Substitutions in a nanobody designed against a ThiS family protein

An isoleucine on the surface of the target, a ThiS family protein from Candidatus Methanoperedenaceae, marked the spot where phenylalanine rings from the starting nanobody's framework and third binding loop (CDR3) converged. All structures were predicted, and the effect of each substitution was deduced from the computed interface rather than measured.

Target sequence: MKVKINYDYSQQALLGKEDEVEVAENTTLGELLAQIDARIIEIGEKKNIDVSGLYMLRNEELGCIVAINKKPPENLLKYKLQNGDEIDIVFGFCGG

Starting nanobody: QVQLVESGGGLVQAGGSLRLSCAASGRTSSISAMGWFRQAQGKEREFVATILSINGRPYYTNSVKGRFTISRDDATNTVYLQMNSLKPEDTAIYYCAANTGGGYELLFDPEGYDYWGQGTQVTVSS

In silico complex, binder last:
């Protein structure tokens, strides 16, 4: 199944503005975000850029604001993705 | 039209510090990011650091992480590069640059920046 992701401005230098991602049935939001964080690490290594602080997950919890179909996700990271879900990522800059 | 004026370069011993400044003037509302590139003798211009106007998010090349800090004063459209623990390998001409296109895909490449300062020399002696 496919989901659409709209990335925060902070991540667009690495990931672009948006992406369509194919995921297996029963994939959770948490599993998808972990997959994207792995891509962020890989791209940072290739481009020689410090990517610390751009991760979507922090200590296995959300490190960003996520909306699914314009609403907060039920069950947060355990939300099971549905075909055609639209995911919006918003990153607050946390000082310090 | 955007004009960029750098200051703060100079000669410093290894382990020392310098603070670079870049003041932007003109149509500064069009600036999406401001940052620093450097060019050592005989080398290509390389990315050092940049900061986004929309959210203040900084980016650094790995070799300066933990030593350099980029910051922005929104009221004056001035960007600073605090350079600590300087090494001879940091010797270069440092250029301020501004991105005005609103695209973030080329923030780490010189091609993503429309306006450039004249450069300021930083020399780190051993």
């Amino acid at each position: 199944m496919k989901v659409k992701i709209n990335y925060d401005y902070s991540q667009q230098a690495l990931l672009g503005k948006e992406d369509e991602v194919e995921v297996a049935e029963n994939t959770t939001l948490g599993e998808l975000l972990a997959q994207i964080d792995a891509r962020i690490i890989e791209i940072g290594e290739k481009k020689n850029i410090d990517v610390s602080g751009l991760y979507m997950l922090r200590n296995e919890e959300l490190g960003c604001i996520v909306a699914i179909n314009k609403k907060p996700p039920e069950n947060l990271l355990k939300y099971k993705l549905q075909n055609g879900d639209e995911i919006d990522i918003v990153f607050g800059f946390c000082g310090g | 039209q955007v004009q960029l004026v750098e200051s703060g370069g100079g000669l410093v011993q290894a382990g020392g510090s310098l603070r670079l400044s870049c003041a932007a003037s003109g149509r500064t509302s069009s600036i999406s990011a401001m940052g620093w590139f450097r060019q050592a003798q005989g080398k290509e211009r390389e990315f050092v650091a940049t900061i986004l106007s929309i959210n203040g998010r900084p980016y650094y090349t790995n070799s300066v992480k933990g030593r350099f800090t980029i910051s922005r004063d929104d009221a004056t459209n001035t960007v600073y590069l605090q350079m600590n623990s300087l090494k001879p390998e940091d010797t270069a001409i440092y250029y301020c640059a501004a991105n005005t296109g609103g695209g973030y895909e080329l923030l780490f490449d010189p091609e993503g920046y429309d306006y450039w300062g004249q450069g300021t020399q930083v020399t780190v002696s051993s």

Numbering ran sequentially along each chain, and residues belong to the binder unless assigned to the target. Phe47 and Phe108 lay against that isoleucine, target Ile49, while framework residues Tyr60, Thr61, Asn62 and Lys65 made polar contacts with target Asn48 and Asp50 on either side of it. CDR2 and CDR3 covered a helical stretch from target Tyr9 to Leu14. Each variant was made from and compared with the reference, the best design up to that point.

The first variant, L107I with F108E, was predicted to weaken binding greatly. Leu107 had touched target Ala13, and Phe108 had covered target Ala13, Leu14 and Ile49. The variant could not be placed reliably on the target. Burying a carboxylate against this nonpolar patch was a likely cost, although the isoleucine may have contributed.

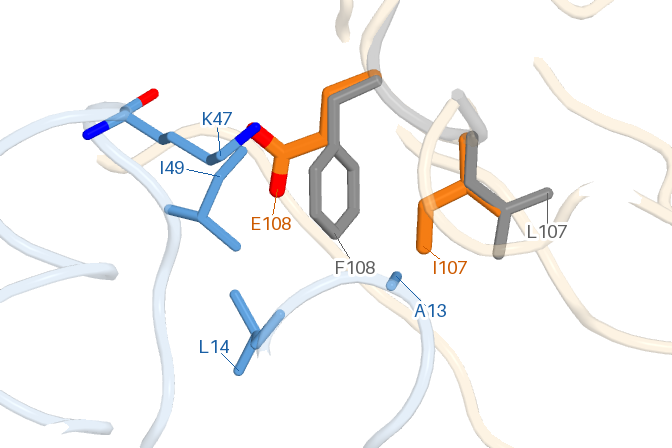
L107I and F108E overlaid on the reference pose, with old side chains gray, new ones orange, and target Ala13, Leu14, Lys47 and Ile49 blue. Dashes in these pictures mark polar contacts in a single prediction; the text counts only contacts that most of the models share.

Were P58F and Y104G adopted, the target was expected to be held far more weakly. Pro58 had made no consistent contact, whereas Tyr104 had rested against target Tyr9. No dependable pose emerged. Glycine removed a contacting ring, and both substitutions may have loosened their loops.

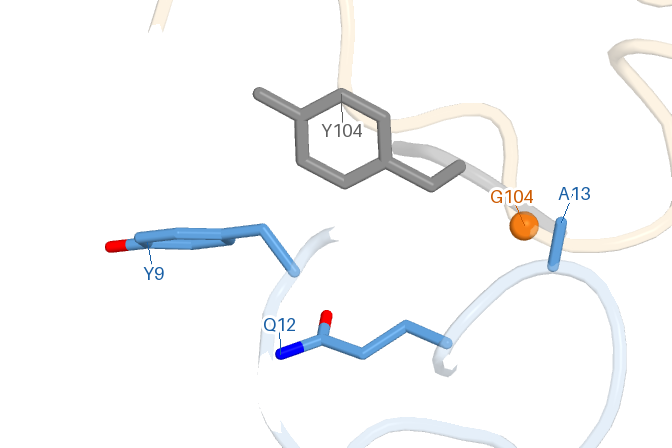
Y104G overlaid on the reference pose, with target Tyr9, Gln12 and Ala13.

Upon Y59E and F108L, the complex was predicted to form far less readily. Tyr59 had lain against target Ser10 and hydrogen-bonded to its backbone, and Phe108 had covered the nonpolar patch. The new arrangement was uncertain, but glutamate probably could not stand in for the phenol, and leucine offered less surface than phenylalanine.

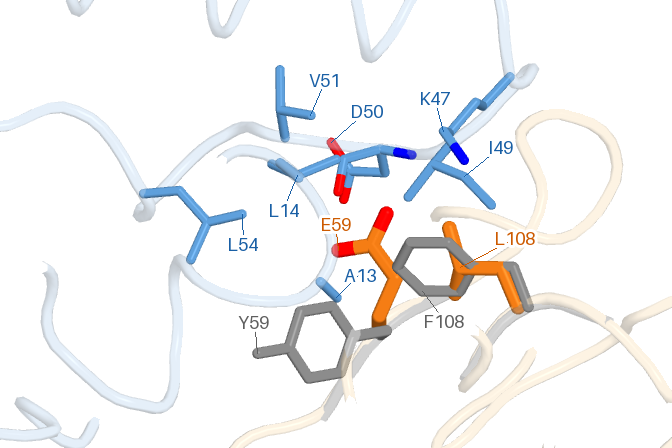
Y59E and F108L overlaid on the reference pose, with target Ala13, Leu14, Ile49 and Leu54.

L52V with R57T weakened predicted binding. Val52 settled against target Tyr9, which leucine had only grazed. Thr57 kept the contact with target Ser10 but lost arginine's reach to target Leu54 and its hydrogen bond to the backbone of target Gly53. Asn55 and Leu107 also lost their contacts, and a new salt bridge from Asp109 to target Lys47 apparently did not compensate.

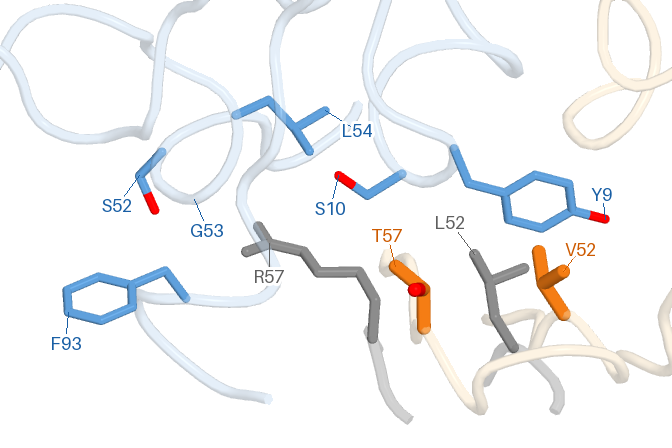
L52V and R57T with target Tyr9, Ser10, Gly53 and Leu54.

With S32N and E105T in place, the target was expected to be held more weakly. Position 32 made no steady contact in either form. Glu105 had brushed target Gln12, Ala13 and Lys17, and threonine brushed only the first two, while Leu107 came away from target Ala13. These modest changes did not clearly explain the result.

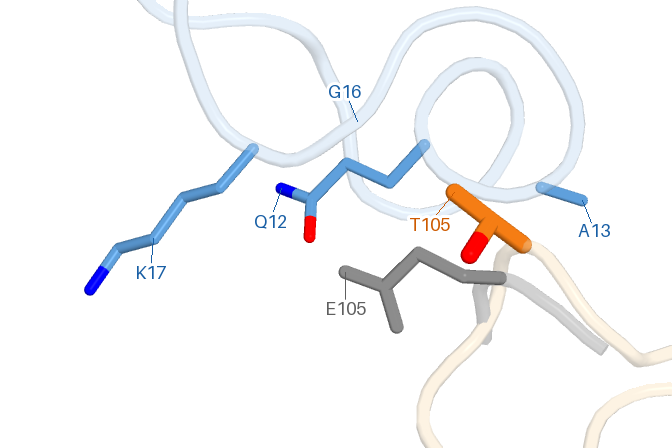
E105T with target Gln12, Ala13, Gly16 and Lys17.

Upon L52M and E105L, the modelled complex formed more readily, and this variant replaced the starting design as the reference. Met52 packed against target Tyr9 and Ser10, and Leu105 against target Gln12 and Gly16, whereas both predecessors had made only glancing contact. Arg57 gained a hydrogen bond to target Ser10 and lost its packing against target Gly53. Flexible methionine and nonpolar leucine appeared to fit the helical surface more closely, though their contributions could not be separated.

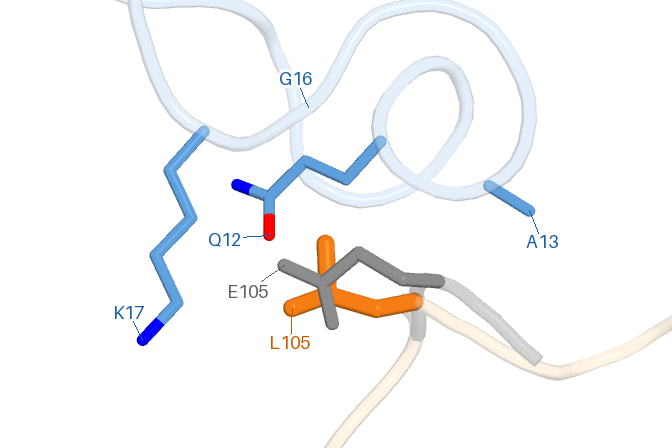
E105L with target Gln12, Ala13, Gly16 and Lys17.

N55Y with R57P was predicted to weaken binding severely. Asn55 and Arg57 had both hydrogen-bonded to target Ser10, and the arginine had also reached target Gly53 and Leu54. The variant had no well-defined pose. Proline cannot donate a hydrogen bond and may have distorted CDR2, while tyrosine may have been too large for position 55.

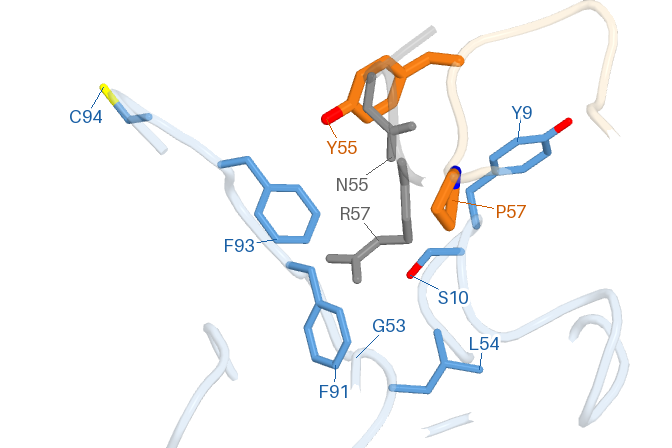
N55Y and R57P with target Tyr9, Ser10, Gly53, Leu54 and Phe93.

Were Y59W and F108P adopted, the predicted hold on the target would be far weaker. Tyr59 had contacted target Ser10 and Leu54, and Phe108 the nonpolar patch, but no trustworthy contacts could be assigned to their replacements. Tryptophan added bulk and lacked the hydroxyl, and proline removed a ring while constraining CDR3; either could have been responsible.

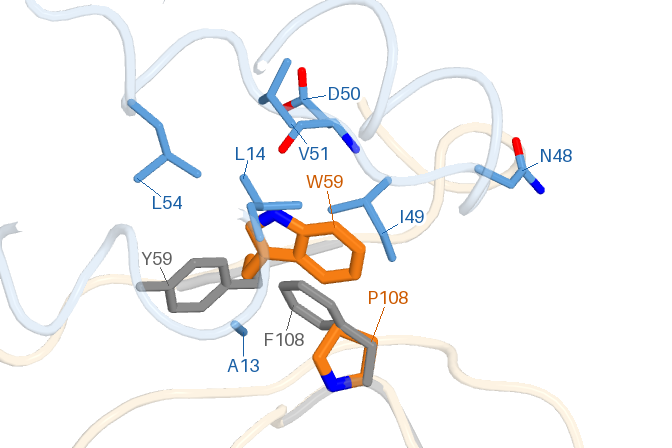
Y59W and F108P overlaid on the reference pose, with target Ala13, Leu14, Ile49 and Leu54.

Upon Y59E and Y104R, the complex was computed to form much less readily. Tyr59 had engaged target Ser10 and Leu54, while Tyr104 had touched target Tyr9 and shared a backbone hydrogen bond with target Ala13. The variant found no reliable placement, plausibly because charged groups, which are costly to strip of water, had replaced rings used for packing.

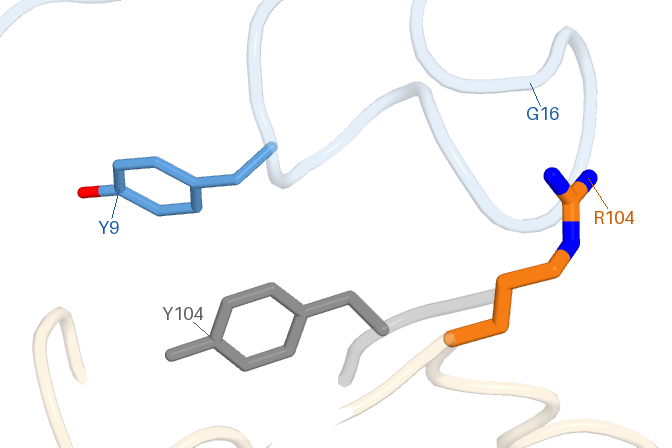
Y104R overlaid on the reference pose, with target Tyr9 and Gly16.

R57Y with D109E strengthened predicted binding, and both substitutions were carried forward. Tyr57 gave up arginine's hydrogen bonds but lay against target Ser10, Leu54 and Phe93, a largely nonpolar surface likely to suit a ring. Glu109 just reached target Lys47, where aspartate had made no steady contact. Tyr59 shifted from target Leu54 to Ala13, and Tyr104 exchanged its earlier contacts for packing against target Gln12 and Ala13. The gain could not be assigned to either substitution alone.

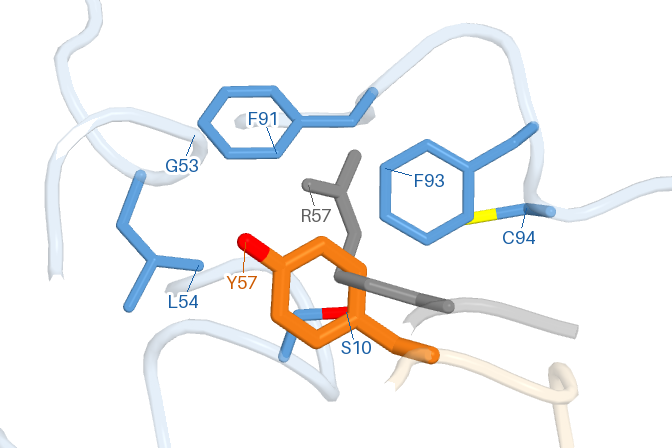
R57Y with target Ser10, Gly53, Leu54, Phe91 and Phe93.

With M52Y and Y57E in place, the target was expected to be held far more weakly. Met52 had fitted against target Tyr9 and Ser10, and Tyr57 against target Ser10, Leu54 and Phe93. The new pose was unresolved. A rigid ring may have crowded position 52, and glutamate probably suited the target's leucine and phenylalanine poorly.

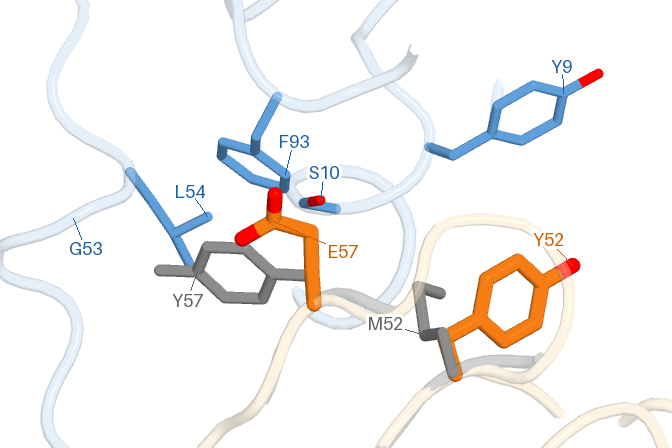
M52Y and Y57E overlaid on the reference pose, with target Tyr9, Ser10, Leu54 and Phe93.

Upon Y104H and F108G, the modelled complex formed far less readily. His104 lost tyrosine's contacts with target Gln12 and Ala13, and Gly108 retained only a faint touch on target Ile49, against which Asn62 also ceased to pack. Tyr57 and Leu107 gained contacts with target Gly53 and Ile49, respectively, and Glu109 formed a salt bridge with target Lys47. These additions apparently could not replace the lost aromatic packing.

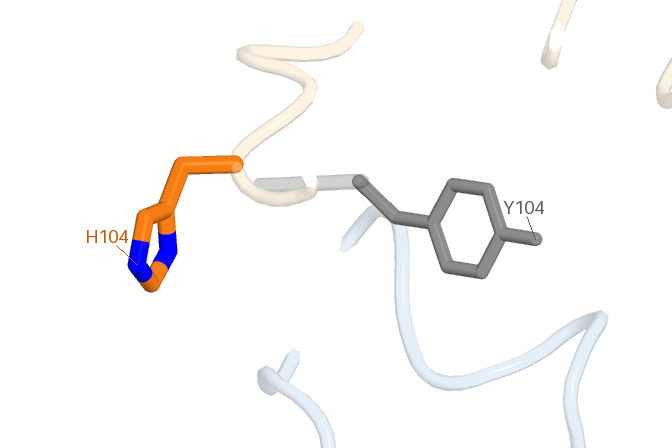
Y104H with the reference binder overlaid on the new pose and no target residue near enough to be drawn.

N99F with G103D was predicted to strengthen binding, and this variant became the reference. Neither position contacted the target steadily before or after. Nearby, however, Leu105 gained contacts with target Leu14 and Leu15, and Leu107 with target Ala13. The pair may therefore have acted indirectly, by altering how CDR3 presented its nonpolar side chains.

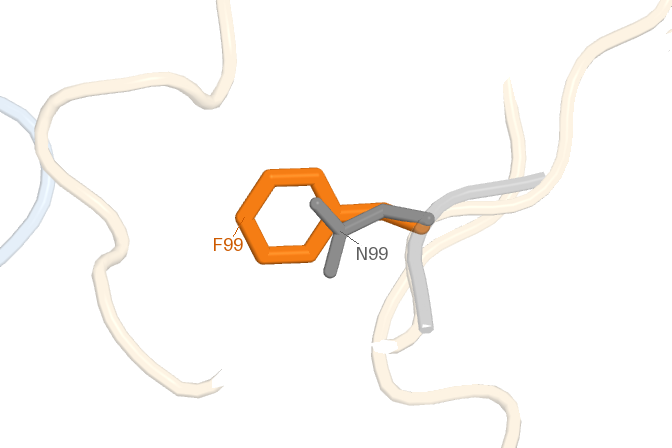
N99F, with no target residue near enough to be drawn.

Were I54L and F108Y adopted, the target was predicted to be held much more weakly. The binder's new Leu54 still met target Tyr9, and Tyr108 still covered target Ala13, Leu14 and Ile49. Elsewhere, Tyr59 and Leu107 lost their packing against target Ser10 and Ala13, respectively, and Thr61 lost a hydrogen bond to target Asn48. The added hydroxyl or the altered branching may have shifted the binder, conservative though both substitutions were.

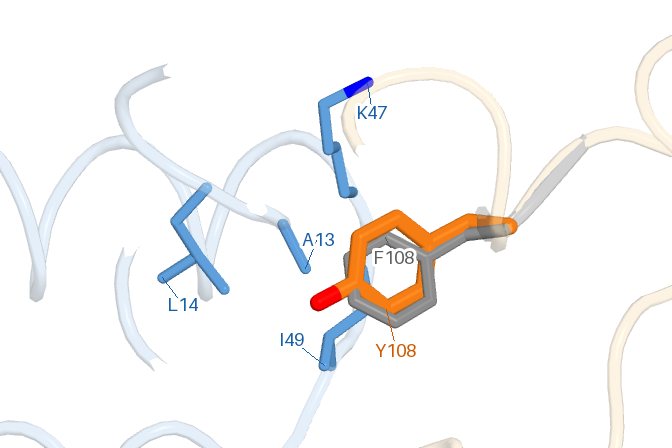
F108Y with target Ala13, Leu14, Lys47 and Ile49.

Upon L107Y and F108Y, the complex was expected to form far less readily. Leu107 and Phe108 had converged on target Ala13, with the phenylalanine extending to target Leu14 and Ile49. The variant could not be positioned with confidence. Adjacent tyrosines were probably too bulky or too polar for this compact patch.

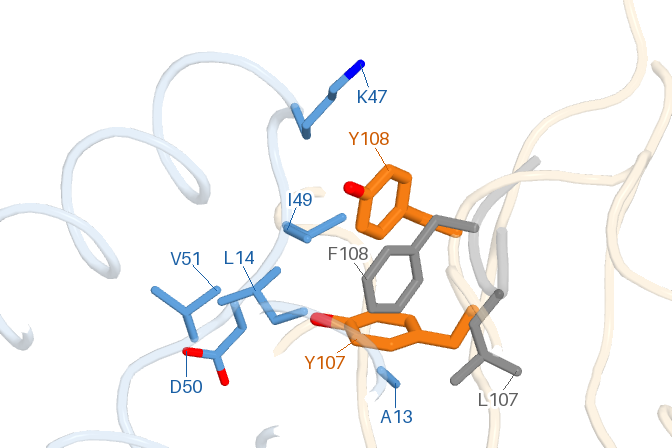
L107Y and F108Y with target Ala13, Leu14, Lys47 and Ile49.

Y57R with L105E, which restored two starting residues, weakened computed binding. Arg57 kept tyrosine's contacts with target Ser10 and Leu54, touched target Phe91 and regained its hydrogen bond to target Gly53. Glu105 kept target Gly16 but lost target Leu14 and Leu15, and Leu107 left target Ala13. Tyr59 moved its packing from target Ser10 to Leu54. The lost nonpolar contact along the helix offered a plausible explanation, though neither substitution was tested alone.

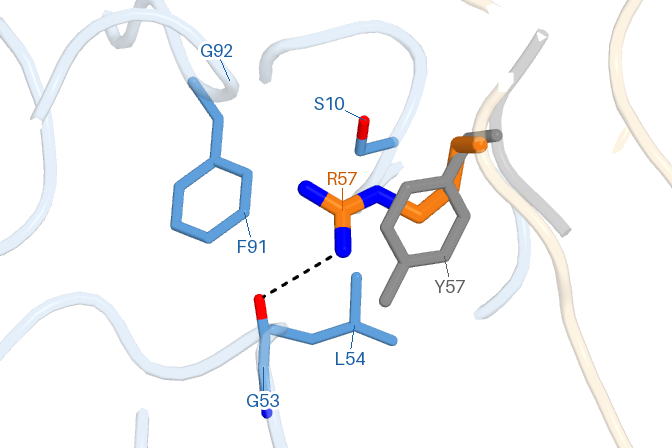
Y57R with target Ser10, Gly53, Leu54 and Phe91.

With M52L and L105D in place, the predicted hold on the target was weaker. Leu52 only skimmed target Tyr9 and Ser10, where methionine had packed, and Asp105 lost leucine's contacts with target Leu14, Leu15 and Gly16. Leu107 again left target Ala13, although Phe108 gained contact with target Lys47. The shorter side chains seemed to leave both ends of the helical stretch less well covered.

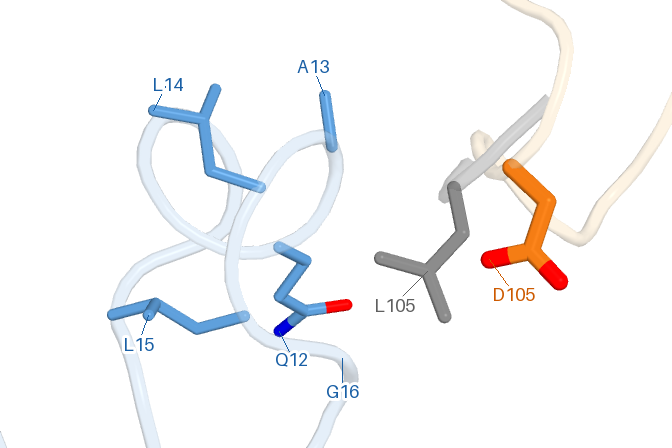
L105D with target Gln12, Ala13, Leu14, Leu15 and Gly16.

The best design overall was the reference established by N99F and G103D, which also carried L52M, E105L, R57Y and D109E. Its predicted binding was far stronger than that of the starting nanobody, and its confidently modelled interface included a salt bridge from Glu109 to target Lys47.

Final nanobody: QVQLVESGGGLVQAGGSLRLSCAASGRTSSISAMGWFRQAQGKEREFVATIMSINGYPYYTNSVKGRFTISRDDATNTVYLQMNSLKPEDTAIYYCAAFTGGDYLLLFEPEGYDYWGQGTQVTVSS

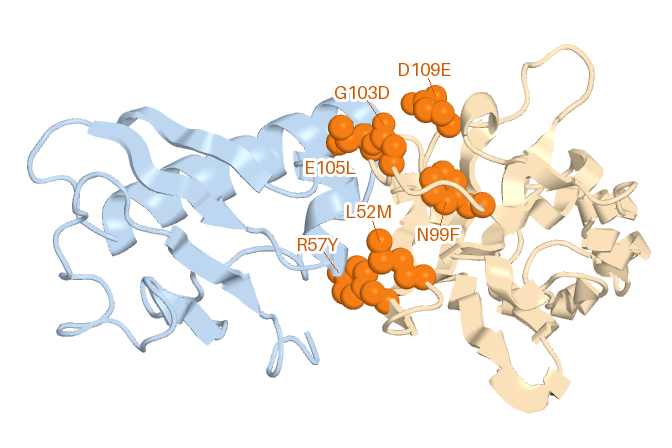
The final complex, with the target pale blue, the binder pale orange and the side chains that differ from the start shown as orange spheres.

The predictions favored a binder that covered target Ala13, Leu14, Leu15 and Ile49 with nonpolar and aromatic side chains: phenylalanine at 108, leucine at 105 and 107, and tyrosine at 104. Around target Tyr9, Ser10 and Leu54, they favored flexible methionine at 52 and tyrosine at 57, alongside Ile54 and the hydrogen-bonding Asn55 and Tyr59. Phe99 and Asp103 possibly supported CDR3 from outside the interface. The framework contacts with target Asn48, Ile49 and Asp50 persisted, but the residues making them were never substituted.

Every variant that replaced Phe108, Tyr59 or Tyr104 fared far worse, even with another aromatic residue, although substitutions always came in pairs and individual effects remained inferences. A salt bridge to target Lys47 did not rescue variants that had lost packing. The predictions thus favored keeping those rings and avoiding acidic or small polar side chains at 57 and 105, as well as glycine or proline in place of contacting loop residues.